The target is a phage gp6-like head-tail connector protein from Stenotrophomonas. Its site combines an exposed loop with neighbouring helices and is rich in acidic side chains.

Target sequence: MAARADLNRLVLLKLGVVDANEAPEAEDYADVDLQVQAKLEELYGDGLIPFDLDADIPAKYMVAISFIVAVELIDDYAAHSRTETLMAGADRGKRALYRYAARPYSGAVVPSEYF

Starting antibody Fv: VH: EVTLKESGPALVKPTQTLTLTCTFSGFSLNTEYTAVGWIRQPPGKALEWLANIYSDDDKYYNPSLKNRLTISKDTSKNQVVLTMTNMDPVDTATYYCARVTISGAKVWGQGTMVTVSS VL: DIQMTQSPSSLSASVGDRVTITCLASEDIEKALAWYQQKPGKAPKLLIYAARRRRSGVPSRFSGSGSGTDYTLTISSLQPEDFATYYCQQAYSDPWTFGGGTKVEIK

Binder residues are marked VH or VL and numbered sequentially along each chain; unmarked residues are the target's. All structures and binding changes are a model's predictions, not measurements. Each candidate is compared with the reference, the best design so far.

## Candidate 1: VH 102, VL 50

VH Ile102 rests against Gly16 and Ala79, and VL Ala50 against Tyr77. Do threonine in place of VH Ile102 and asparagine in place of VL Ala50 make a better or worse binder?

A far worse one, the model predicts. No reliable pose emerges, so contacts cannot explain the loss or assign it to either swap.

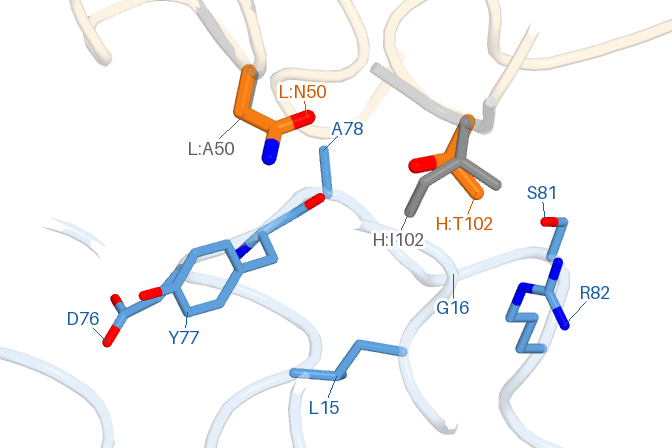
VH Thr102 and VL Asn50 overlaid on the reference pose near Gly16 and Tyr77, with old side chains gray, new ones orange and target residues blue. Only one of the repeated predictions is pictured each time, with dashes for its possible hydrogen bonds; only those that persist from model to model count as bonds in the text.

## Candidate 2: VH 33 and 35

VH Tyr33 lies against Leu13 and Arg82; VH Ala35 makes no lasting contact. What follows from asparagine in place of VH Tyr33 and glycine in place of VH Ala35?

Greatly enhanced predicted binding, and this becomes the reference. VH Asn33 hydrogen-bonds to Arg82 and the backbone of Leu13 and Val18, and nestles against Gly16 and Asp19. Its small amide plausibly suits the exposed backbone, though VH Gly35 could help indirectly.

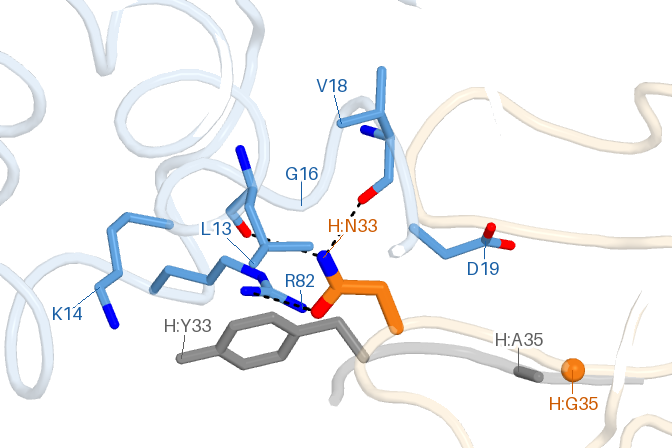
VH Asn33 and VH Gly35, with Leu13, Val18 and Arg82.

## Candidate 3: VL 30

VL Glu30 touches His80. How does arginine in its place fare?

It is predicted to fare worse. Arginine keeps touching His80 and adds a salt bridge to Asp75, so the contacts leave the decline unexplained.

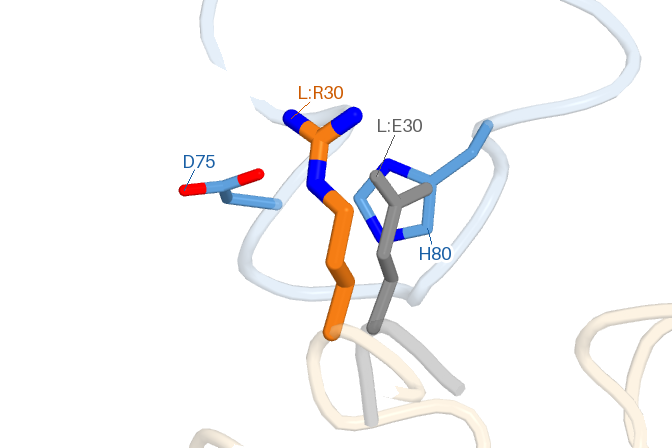
Arginine in place of VL Glu30, with Asp75 and His80.

## Candidate 4: VH 27, VL 53

VH Phe27 touches Asn21, while VL Arg53 forms salt bridges with Asp28 and Asp31 and hydrogen-bonds to Tyr77. What happens with asparagine in place of VH Phe27 and tyrosine in place of VL Arg53?

Binding is expected to deteriorate. VH Asn27 hydrogen-bonds to Asp19 and Asn21, and VL Tyr53 leans on Asp76 and Tyr77. The lost salt bridges may be responsible, but neither swap is isolated.

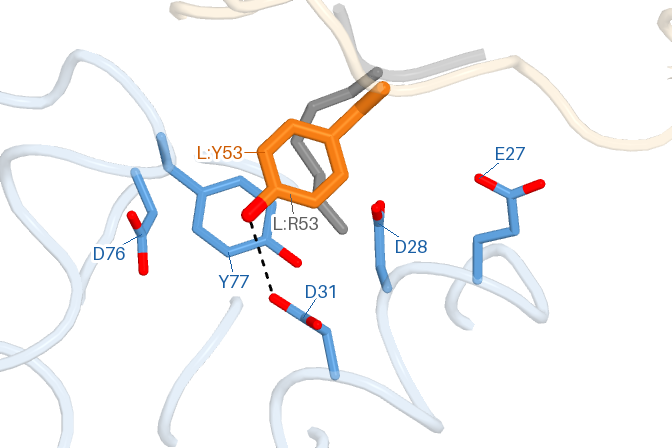
Tyrosine in place of VL Arg53, with Asp28, Asp31 and Tyr77.

## Candidate 5: VL 56

VL Ser56 hydrogen-bonds to Glu25 through both backbone and side chain. Does valine in its place make a better or worse binder?

A worse one, by prediction. Valine keeps the backbone bond and touches Glu25, but losing the hydroxyl's polar contact probably costs it.

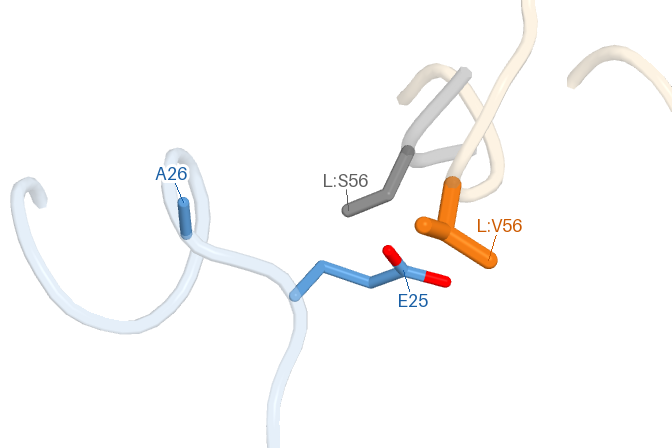
Valine in place of VL Ser56, with Glu25 and Ala26.

## Candidate 6: VL 55

VL Arg55 forms a salt bridge with Glu25. What is the consequence of tryptophan in its place?

Reduced predicted binding. The neutral ring only grazes Glu22 and Glu25, suggesting that this acidic patch prefers a positive partner.

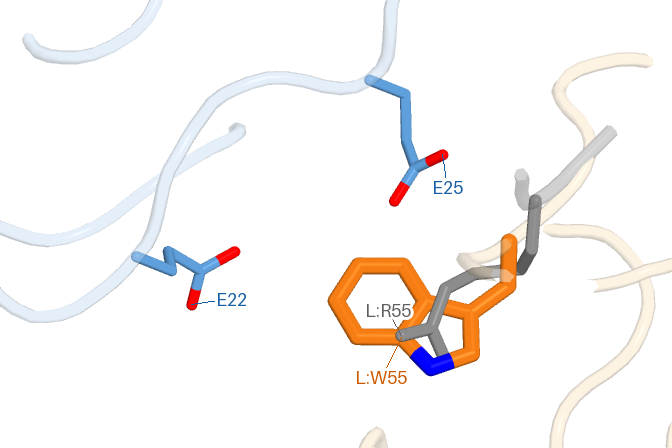
Tryptophan in place of VL Arg55, with Glu22 and Glu25.

## Candidate 7: VH 33 and 103

VH Asn33 bonds to Leu13, Val18 and Arg82; VH Ser103 brushes Val17. How does the binder fare with tyrosine in place of VH Asn33 and asparagine in place of VH Ser103?

Worse, in the model. VH Tyr33 rests on Leu13, Gly16 and Arg82, and VH Asn103 skims Val17 and Tyr77. The missing hydrogen bonds are a likely cause, though either swap may contribute.

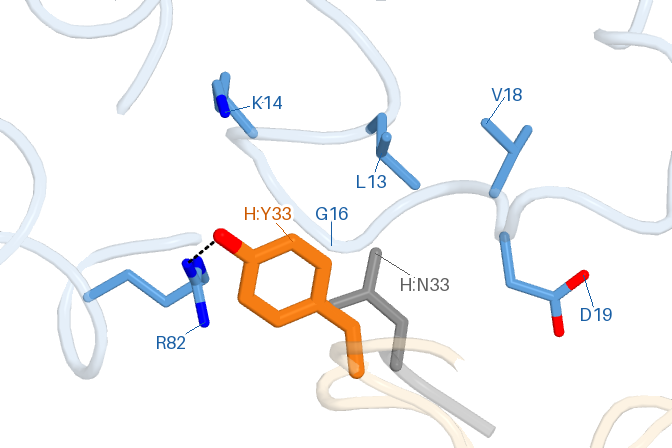
Tyrosine in place of VH Asn33, with Leu13, Gly16 and Arg82.

## Candidate 8: VH 102

VH Ile102 sits against Gly16 and Ala79. What happens with leucine in its place?

Predicted binding stays about level. Leucine retains only the Ala79 contact, which apparently suffices for a similarly sized hydrophobic residue. The reference keeps isoleucine.

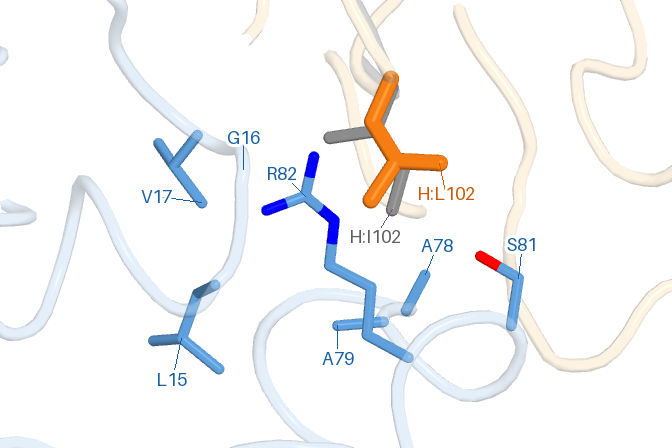
Leucine in place of VH Ile102, with Gly16 and Ala79.

## Candidate 9: VL 53

VL Arg53 engages Asp28, Asp31 and Tyr77. Is the binder better or worse with leucine in its place?

Far worse, as computed. Leucine still touches Tyr77 but forms neither salt bridges nor hydrogen bonds, so packing alone seems insufficient here.

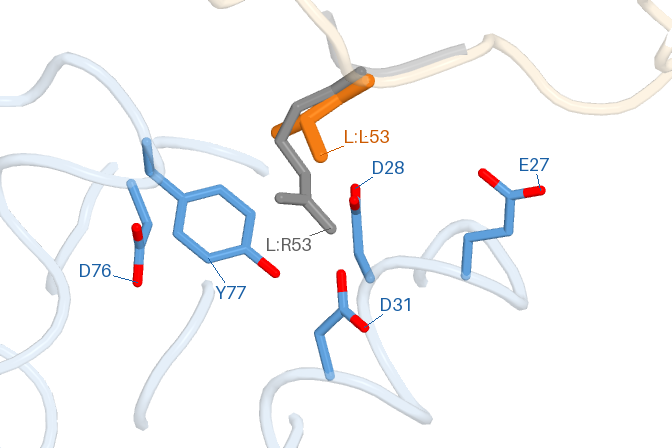
Leucine in place of VL Arg53, with Asp28, Asp31 and Tyr77.

## Candidate 10: VL 50

VL Ala50 sits against Tyr77. What follows from methionine in its place?

Sharply reduced predicted binding. There is no dependable pose to inspect, but the longer side chain may not fit beside Tyr77.

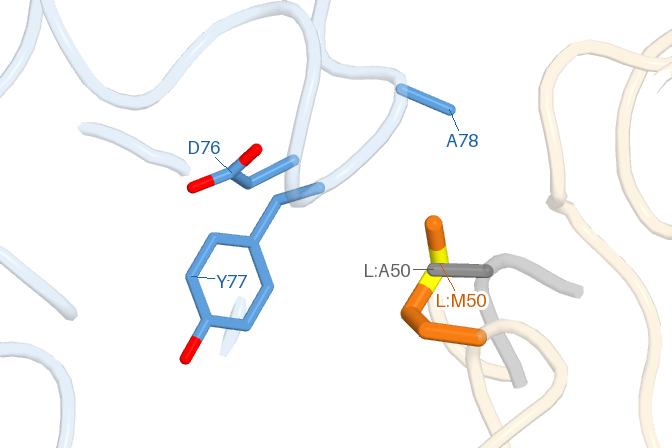
Methionine in place of VL Ala50, with Asp76, Tyr77 and Ala78.

## Candidate 11: VL 56

VL Ser56 hydrogen-bonds to Glu25. How does aspartate in its place fare?

It is predicted to fare better and joins the reference. Aspartate keeps the backbone bond to Glu25 and gains a hydrogen bond to the backbone of Ala26, while VL Arg54 now meets Glu27. These gains presumably outweigh repulsion from Glu25.

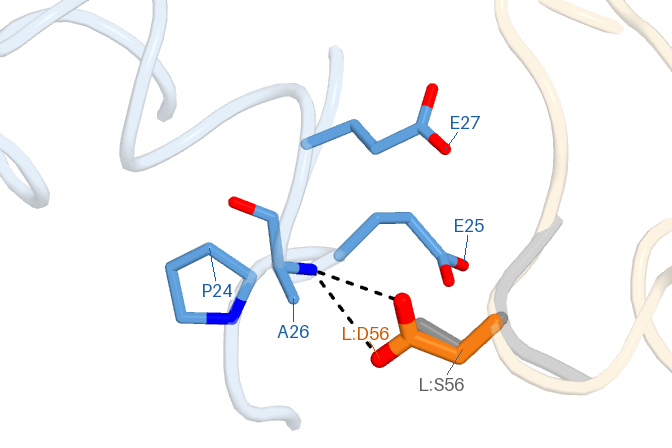
Aspartate in place of VL Ser56, with Glu25, Ala26 and Glu27.

## Candidate 12: VH 33 and 106

VH Asn33 bonds to Leu13, Val18 and Arg82; VH Lys106 bonds to the Val17 backbone and pairs with Glu22. What happens with leucine in place of VH Asn33 and tryptophan in place of VH Lys106?

Modelled binding deteriorates severely, and the pose shifts. VH Leu33 touches Gly16 and Arg82, and VH Trp106 touches Glu25. Both lose their polar links, so they may share the blame.

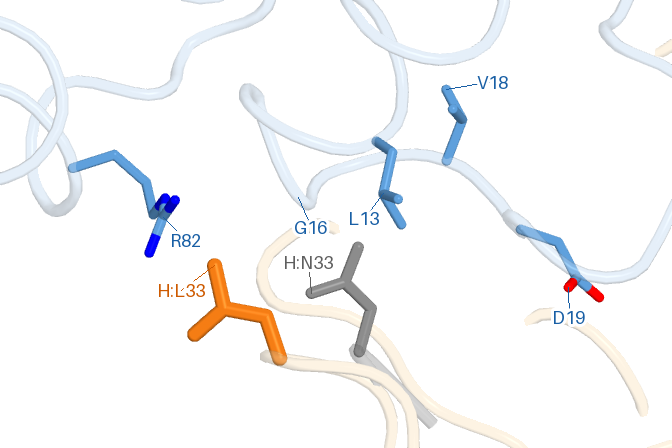
Leucine in place of VH Asn33, with Gly16 and Arg82.

## Candidate 13: VH 28, VL 50

The backbone of VH Ser28 bonds to Asn21, and VL Ala50 touches Tyr77. Do arginine in place of VH Ser28 and leucine in place of VL Ala50 help or hurt?

They are predicted to hurt greatly. VH Arg28 scarcely reaches Asn21. VL Leu50 still meets Tyr77, but VL Lys31 loses its salt bridge to Asp75. Crowding at VL 50 would fit the methionine result, though this pair cannot establish it.

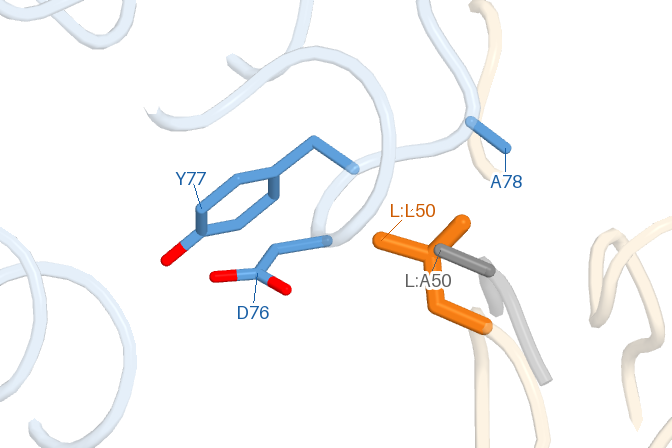
Leucine in place of VL Ala50, with Asp76, Tyr77 and Ala78.

## Candidate 14: VH 31

VH Thr31 hydrogen-bonds to Asn21. What is the effect of asparagine in its place?

Essentially unaltered predicted binding, and the swap is not kept. Asparagine rests on Ala20 instead, suggesting that the Asn21 bond is replaceable.

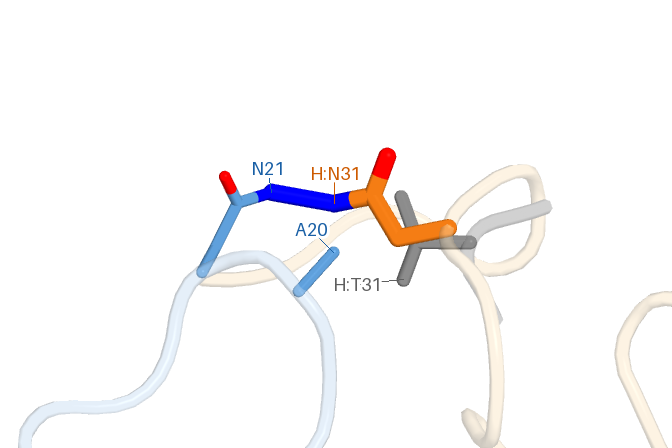
Asparagine in place of VH Thr31, with Ala20 and Asn21.

## Candidate 15: VL 91

VL Ala91 has no persistent target contact. How does valine in its place fare?

About equally in the model, probably because valine does not engage the target either. Alanine stays.

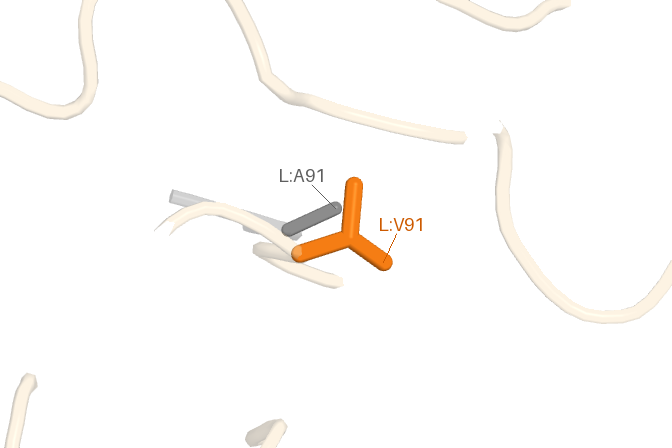
Valine in place of VL Ala91, with no target residue near enough to draw.

## Candidate 16: VH 33

VH Asn33 hydrogen-bonds to Leu13, Val18 and Arg82. What happens with phenylalanine in its place?

Binding is expected to weaken. The ring merely lies against Arg82. This lone swap supports the idea that asparagine's hydrogen bonds matter.

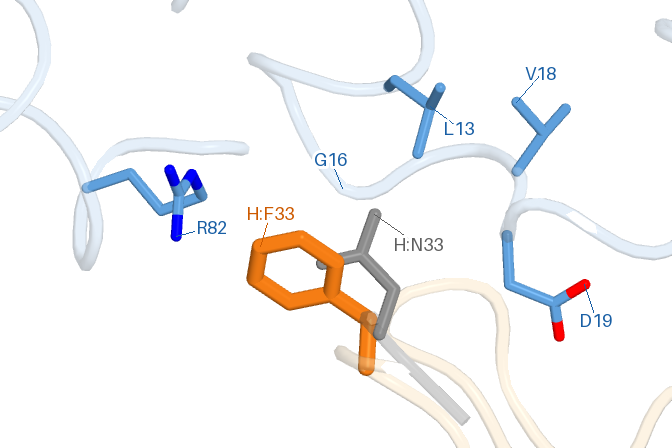
Phenylalanine in place of VH Asn33, with Leu13, Val18 and Arg82.

## Candidate 17: VH 99

VH Arg99 forms salt bridges with Asp19 and Glu22. Does asparagine in its place make a better or worse binder?

Neither; predicted binding stays comparable, and arginine remains. Asparagine makes no lasting contact, and the contacts do not explain why the loss is tolerated.

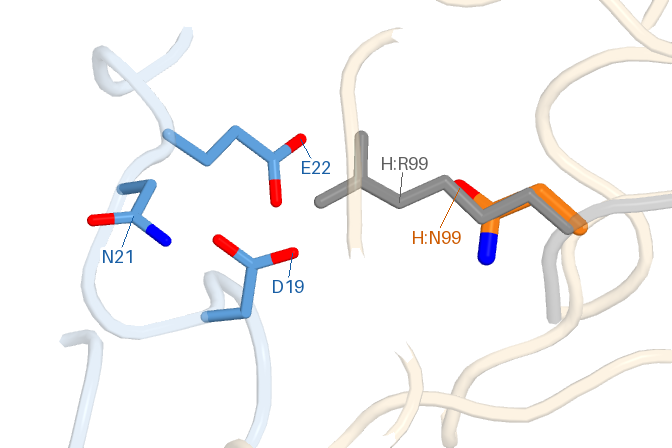
Asparagine in place of VH Arg99, with Asp19 and Glu22.

## Candidate 18: VH 101

VH Thr101 lightly brushes Gly16, Val17 and Glu22. What follows from asparagine in its place?

Enhanced predicted binding, and the swap is kept. Asparagine hydrogen-bonds to the backbone of Val17, probably because its amide reaches farther than threonine's hydroxyl.

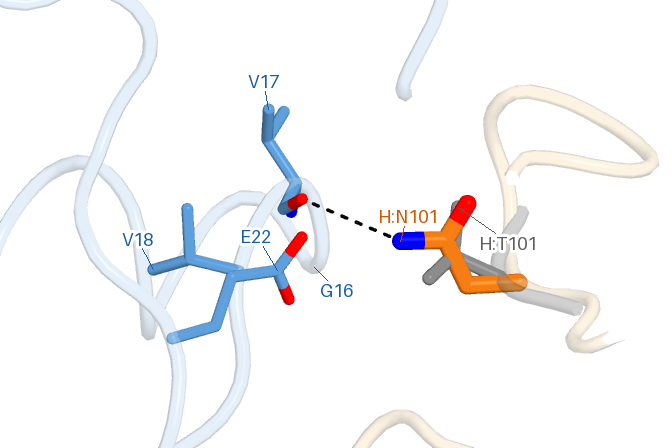
Asparagine in place of VH Thr101, with Gly16, Val17 and Glu22.

## What the predictions favor

The best design is candidate 18, which carries VH Asn33, VH Gly35, VH Asn101 and VL Asp56 and is predicted to bind far better than the start.

Final sequences: VH: EVTLKESGPALVKPTQTLTLTCTFSGFSLNTENTGVGWIRQPPGKALEWLANIYSDDDKYYNPSLKNRLTISKDTSKNQVVLTMTNMDPVDTATYYCARVNISGAKVWGQGTMVTVSS VL: DIQMTQSPSSLSASVGDRVTITCLASEDIEKALAWYQQKPGKAPKLLIYAARRRRDGVPSRFSGSGSGTDYTLTISSLQPEDFATYYCQQAYSDPWTFGGGTKVEIK

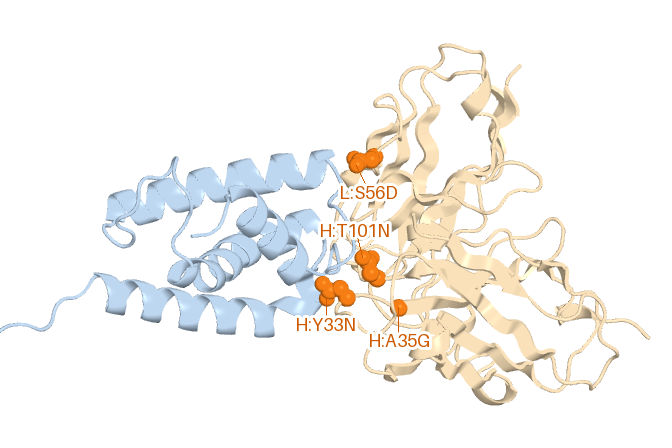
The final complex, target pale blue and binder pale orange, with side chains that differ from the start as orange spheres.

Along the target's backbone from Leu13 to Val18, the predictions favor compact amides at VH 33 and VH 101. Facing Glu25, Asp28 and Asp31, they favor arginines at VL 53 and VL 55, with aspartate at VL 56 reaching the Ala26 backbone. They prefer small alanine at VL 50 against Tyr77, and accept isoleucine or leucine at VH 102 against Ala79. VH Lys106 seems worth keeping, though it is never changed alone, while VH 31, VH 99 and VL 91 tolerate the swaps tried.

The predictions disfavor bulk at VL 50, aromatic rings at VH 33, and hydrophobic replacements at VL 53, VL 55 or VL 56. Charge alone is a poor guide on this acidic site: arginine at VL 30 gains a salt bridge yet lowers predicted binding.